Scientist: The target is a histidine triad domain protein from Pseudomonadota: MTQNCPLCAPEGEHVIVENDKFRIIRVDDPEFPGYFRLIWQDHLKEVSDLDPGDRLVMWDALTRLEEAVIEAMHPEKVNWAQFGTMVPHLHWHLIPRFPDDAAFPDSYWSPRRRETDPKVLAEREQAARRCAELIKERFA

The starting design is a 93-residue minibinder: GEEYEKLAERMVKFAKKAGKEEFGLELLKAVVVIFESPDEVIIVAHFYFKREGEDEDQVKLVFRLVIEDPDEIEEAFEYFKEKLRKELEEYVQ

Where do they meet?

Colleague: The binder's three strands lie across a target helix, from P118 to R129, and reach target R26 and the loop residues D28, P30, E31, E115 and T116. All structures and outcomes here are computed rather than measured. Every swap is in the binder, and each design is compared with the template, the best so far.

Scientist: Binder Y48 hydrogen-bonds to target E115, and binder K60 forms a salt bridge with target E31. Should I expect Y48->W/K60->E to leave binding intact, or change it?

Colleague: The predicted change is much for the worse, with no reliable pose. Glutamate probably repels the acidic loops, though the bulky tryptophan may contribute.

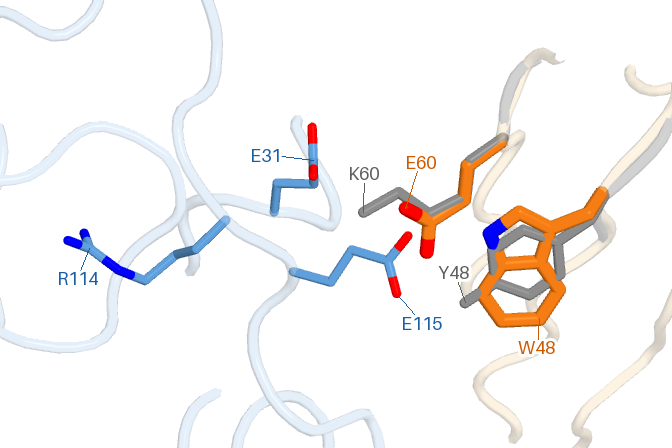
K60->E/Y48->W is overlaid on the template's pose, with old side chains gray, new ones orange, and target E31, R114 and E115 blue. The close-ups each come from a single predicted structure, whose polar contacts are dashed; a bond that most other predictions lack is treated as absent in the text.

Scientist: Binder S37 hydrogen-bonds to target Q126, as Y48 does to target E115. Is S37->D/Y48->K positive, negative or null for affinity?

Colleague: Strongly negative, by prediction. The binder's placement is uncertain, and I can't separate the effects of altering two hydrogen-bonding groups.

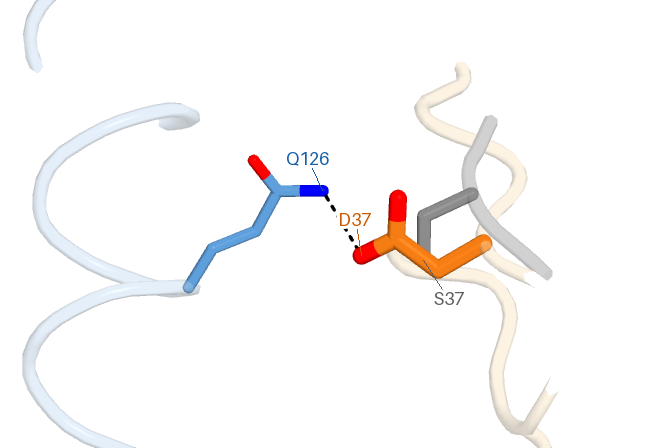
S37->D is shown with target Q126.

Scientist: V66, on the binder's third strand, rests against target E125 and R129. Where does V66->F land relative to the template?

Colleague: Far below it in the predictions, without a settled pose. The ring is probably too large for that space.

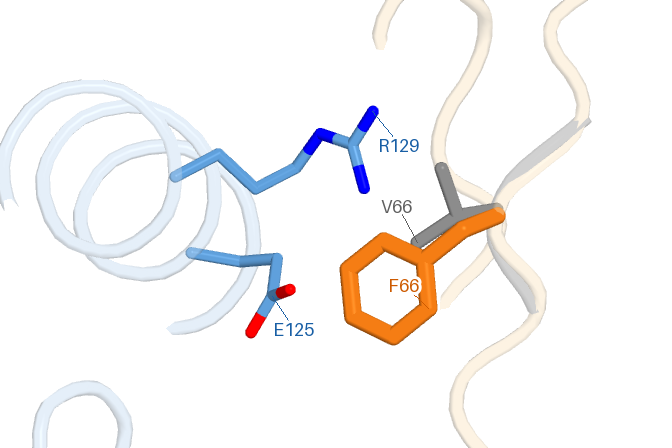
V66->F is overlaid on the template's pose near target E125 and R129.

Scientist: Binder S37 meets target Q126, H46 touches target P118, and R64 bridges to target D28 and E125. Would S37->D/H46->A/R64->V bind better or worse?

Colleague: Much worse, as modelled, and no clear arrangement emerges. Valine cannot replace arginine's salt bridges, though any of these swaps could hurt.

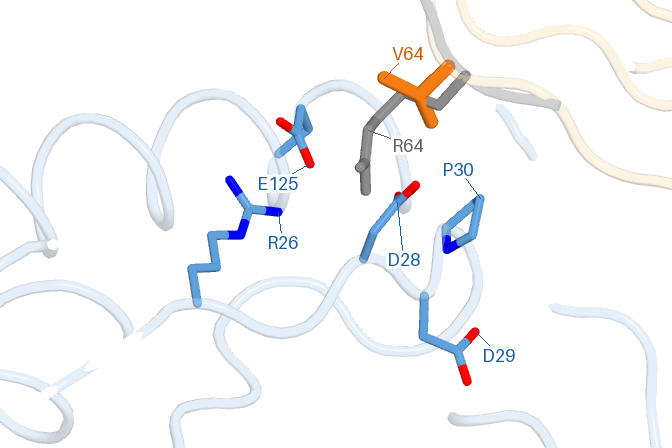
R64->V is shown with target R26, D28, D29, P30 and E125.

Scientist: E68, in a binder loop, pairs with target R129. After E68->T, is binding more or less avid?

Colleague: Far less avid, the prediction suggests, with the pose in doubt. Threonine is short and neutral, so the missing salt bridge is the likely cause.

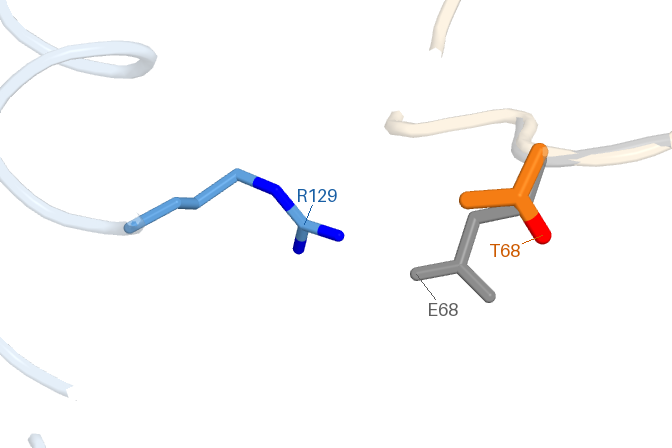
E68->T is shown with target R129.

Scientist: Binder V31 grazes target P118, I42 lies against target A122, E125 and Q126, and K60 pairs with target E31. Would you call V31->M/I42->Y/K60->H a stronger or weaker binder?

Colleague: Much weaker, by prediction, with no dependable placement. Tyrosine may crowd the helix, and mostly neutral histidine may lose lysine's charge attraction.

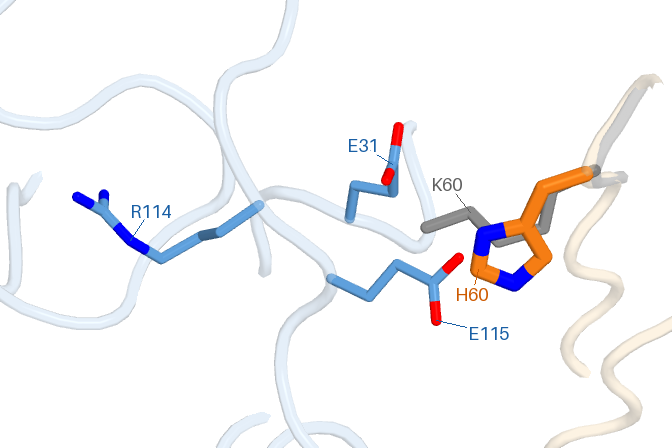
K60->H is overlaid on the template's pose near target E31, R114 and E115.

Scientist: Binder I42 and R64 both touch target E125, and R64 also reaches target D28. Should I expect I42->Y/R64->M to change binding?

Colleague: Yes, the predicted change is for the worse, and the new contacts are uncertain. Added bulk at 42 or lost charge at 64 could explain it.

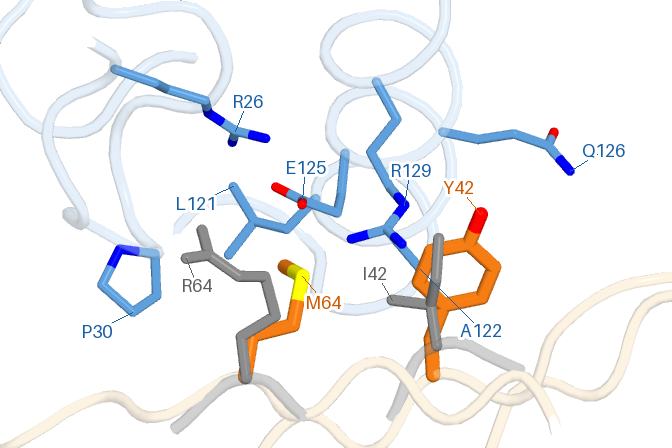
R64->M/I42->Y is shown with target R26, P30, L121, A122, E125, Q126 and R129.

Scientist: Binder F35 covers target A122, E123 and Q126, while K60 pairs with target E31. How would you rate F35->L/K60->R for affinity?

Colleague: Strongly positive, as predicted affinity goes, and this becomes the template. L35 keeps those helix contacts, and R60 bridges to both target E31 and E115, despite nearby target R112. Binder S37 loses its hydrogen bond. Arginine's broad charged group may suit the two acids, but neither swap is tested alone.

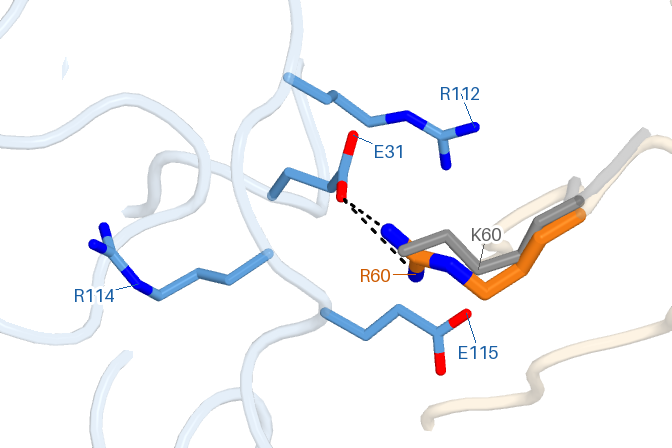
K60->R is shown with target E31, R112, R114 and E115.

Scientist: Binder L35 and I42 share target A122 and Q126. Where does L35->N/I42->H land against this template?

Colleague: Far below it, with no convincing computed pose. Polar groups probably fit poorly where hydrocarbon side chains cover the helix.

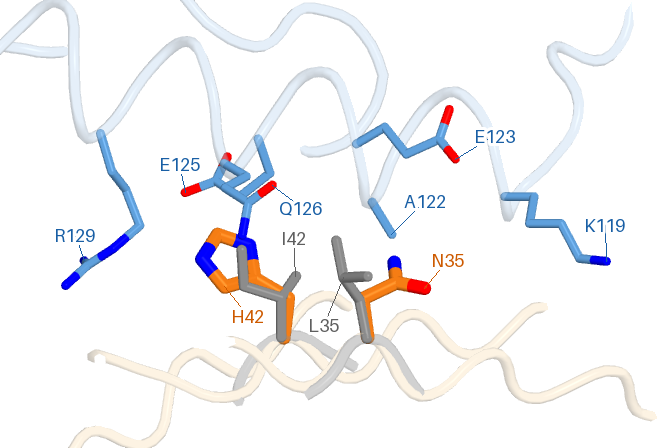
L35->N/I42->H is overlaid on the template's pose near target A122, E123, E125 and Q126.

Scientist: Binder V44 nestles against target P118, L121 and A122, while Y48 and R60 both engage target E115. Would V44->K/Y48->W/R60->K bind better or worse?

Colleague: Far worse is the prediction, and the geometry is unresolved. Burying lysine on that nonpolar patch seems costly, although the other swaps cloud the explanation.

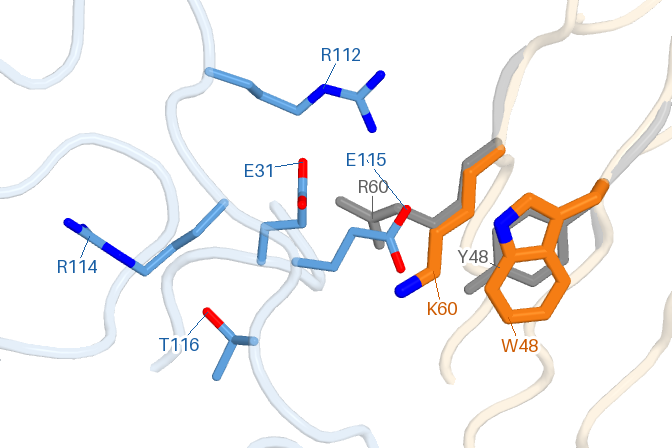
R60->K/Y48->W is overlaid on the template's pose near target E31, R112, E115 and T116.

Scientist: Binder F63 only brushes target P30, and E68 pairs with target R129. After F63->Y/E68->K, does it bind more or less avidly?

Colleague: Much less avidly, as modelled. Y63 remains marginal, but K68 puts a positive charge beside target R129, suggesting repulsion. Binder V62 also loses contact with target P30, and binder Y79 loses a hydrogen bond to target D28.

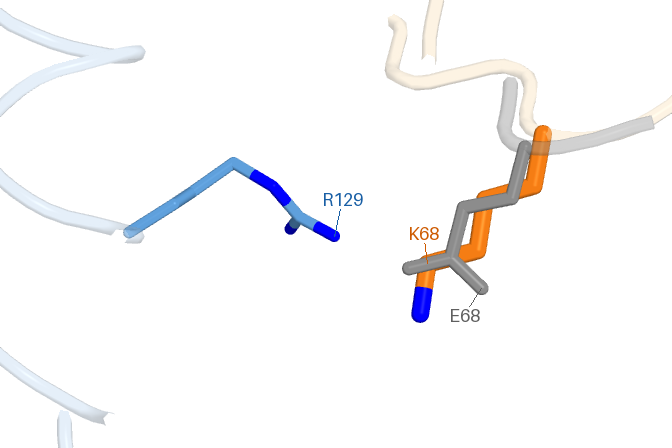
E68->K is shown with target R129.

Scientist: Binder V33 sits against target P118 and K119, and E40 forms a salt bridge with target R129. Would V33->Y/E40->Q be stronger or weaker?

Colleague: Much weaker in the prediction, which cannot place it reliably. Tyrosine may be oversized, and glutamine gives up the negative charge.

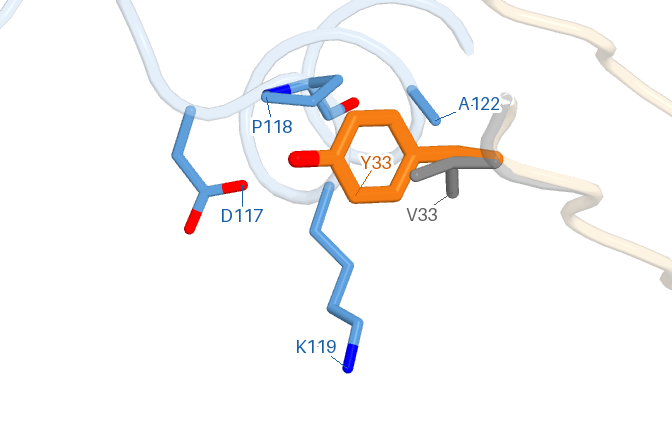
V33->Y is overlaid on the template's pose near target D117, P118, K119 and A122.

Scientist: With binder V33 beside target K119, and R64 pairing with target D28 and E125, should I expect V33->R/R64->K to leave binding intact or change it?

Colleague: Expect a large change for the worse, with no trustworthy pose. Position 64 keeps its charge, so I suspect repulsion between R33 and target K119, though that swap isn't isolated.

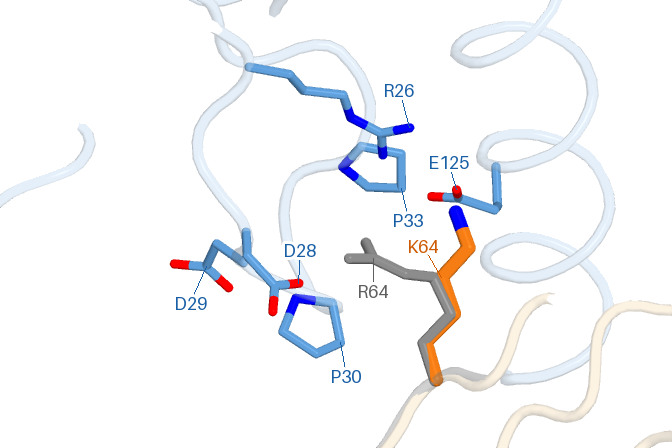
R64->K is overlaid on the template's pose near target R26, D28, P30 and E125.

Scientist: Binder I42 touches the target helix, R60 pairs with target E31 and E115, and E68 with target R129. How does I42->V/R60->V/E68->H rate for affinity?

Colleague: Strongly negative, as computed, and its position is unclear. Removing charges at both ends of the site probably hurts, and valine may fill position 42 less well.

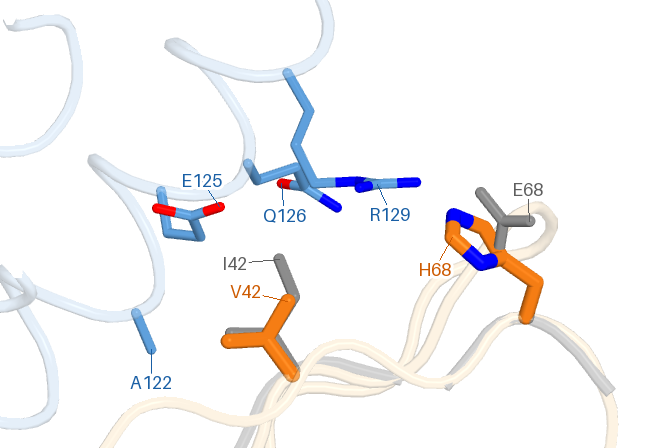
I42->V/E68->H is shown with target A122, E125, Q126 and R129.

Scientist: Binder L35 and V44 both meet target A122, while R60 reaches the target's acidic loops. Where does L35->V/V44->Y/R60->W land?

Colleague: Far below the template, with no well-defined predicted complex. The rings may crowd the interface, and tryptophan cannot form salt bridges.

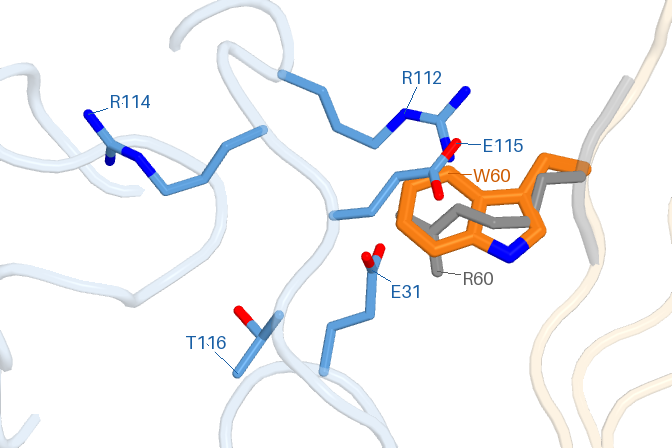
R60->W is overlaid on the template's pose near target E31, R112, R114 and E115.

Scientist: Binder Y48 leans on target E115 and hydrogen-bonds to it. Would Y48->K alone bind better or worse?

Colleague: Better, by prediction, so it joins the template. Yet K48 makes no consistent target contact, and binder R60 loses its bridge to target E31. The contacts don't explain the gain.

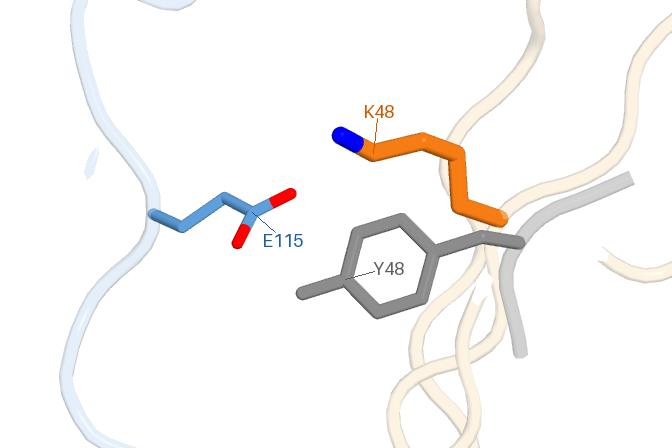
Y48->K is shown with target E115.

Scientist: Binder V44 covers target P118, L121 and A122, F63 skims target P30, and R85, on the binder's second helix, has no regular partner. After V44->S/F63->L/R85->E, is binding more or less avid?

Colleague: Far less avid, as modelled. S44 hardly reaches its patch, L63 still skims the proline, and E85 has no lasting contact. Lost nonpolar packing at 44 is the likeliest reason, though the others may contribute.

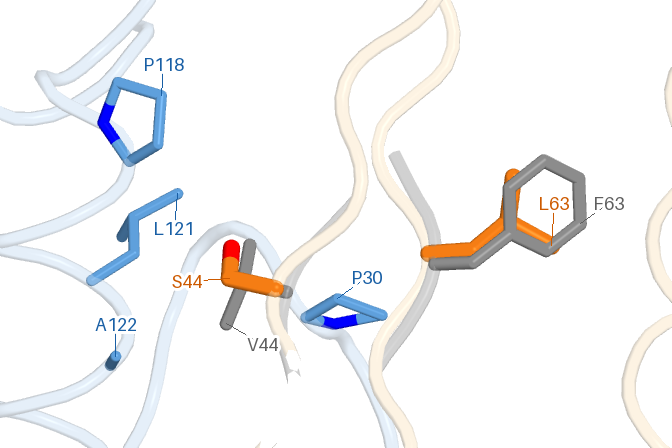
V44->S/F63->L is shown with target P30, P118, L121 and A122.

Scientist: Binder V66 still touches target E125 and R129. Would you call V66->Y stronger or weaker?

Colleague: Much weaker, by prediction, and without a credible pose. Together with the phenylalanine result, that suggests too little room for a ring.

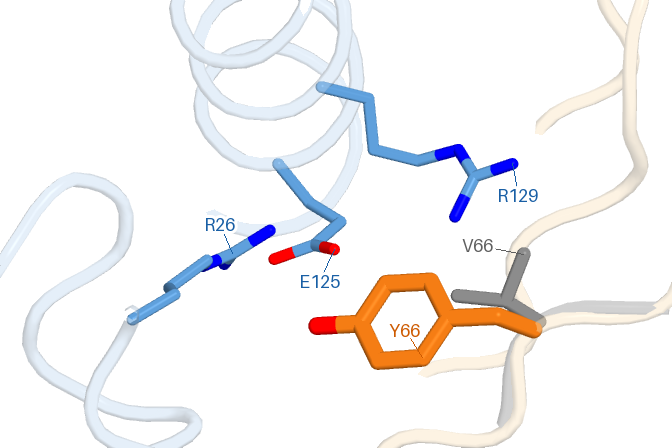
V66->Y is overlaid on the template's pose near target R26, E125 and R129.

Scientist: R10, on the binder's first helix, has no stable target contact, H46 touches target P118, and R64 pairs with target D28 and E125. Should I expect R10->K/H46->V/R64->K to change binding?

Colleague: Yes, the predicted change is for the better, and these swaps are kept. K10 remains unengaged, V46 rests on target P118, and K64 retains the salt bridges, still near positive target R26. Binder K48 now pairs with target E115, and R60 regains target E31. Valine favors strands and may fit the proline better, but no swap can take sole credit.

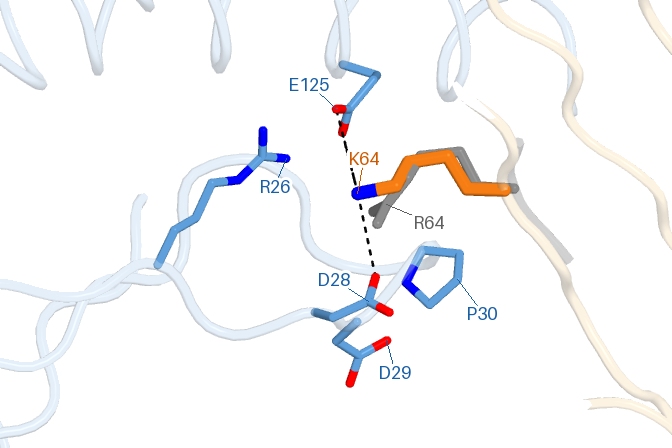
R64->K is shown with target R26, D28, D29, P30 and E125.

Scientist: Which design ranks highest overall?

Colleague: The one carrying R10->K/F35->L/H46->V/Y48->K/K60->R/R64->K, predicted to bind far better than the start, with a confidently modelled interface: GEEYEKLAEKMVKFAKKAGKEEFGLELLKAVVVILESPDEVIIVAVFKFKREGEDEDQVRLVFKLVIEDPDEIEEAFEYFKEKLRKELEEYVQ

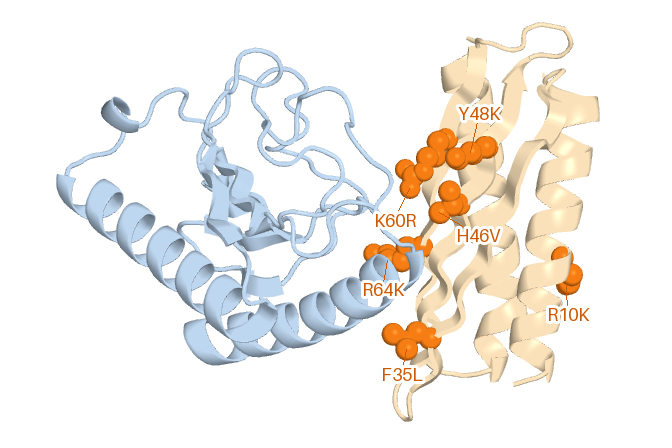
The final complex shows the target in pale blue and the binder in pale orange, with side chains that differ from the start as orange spheres.

Scientist: What does this target want from a binder?

Colleague: The predictions favor modest nonpolar side chains against the target helix, namely binder V33, L35, I42, V44, V46 and V66, with V62 over target P30 and E31. Around them they favor complementary charges. Binder E40 and E68 meet target R129, K48 and R60 meet target E115, and R60 also reaches target E31. Binder K64 pairs with target D28 and E125, while binder K83 and Y79 add a salt bridge and a hydrogen bond to that aspartate.

They argue most directly against aromatic rings at binder position 66 and losing the acid at 68. With less certainty, because those swaps come in combinations, they disfavor bulky or polar replacements at 33, 42 and 44, and losing the positive charge at 60 or 64.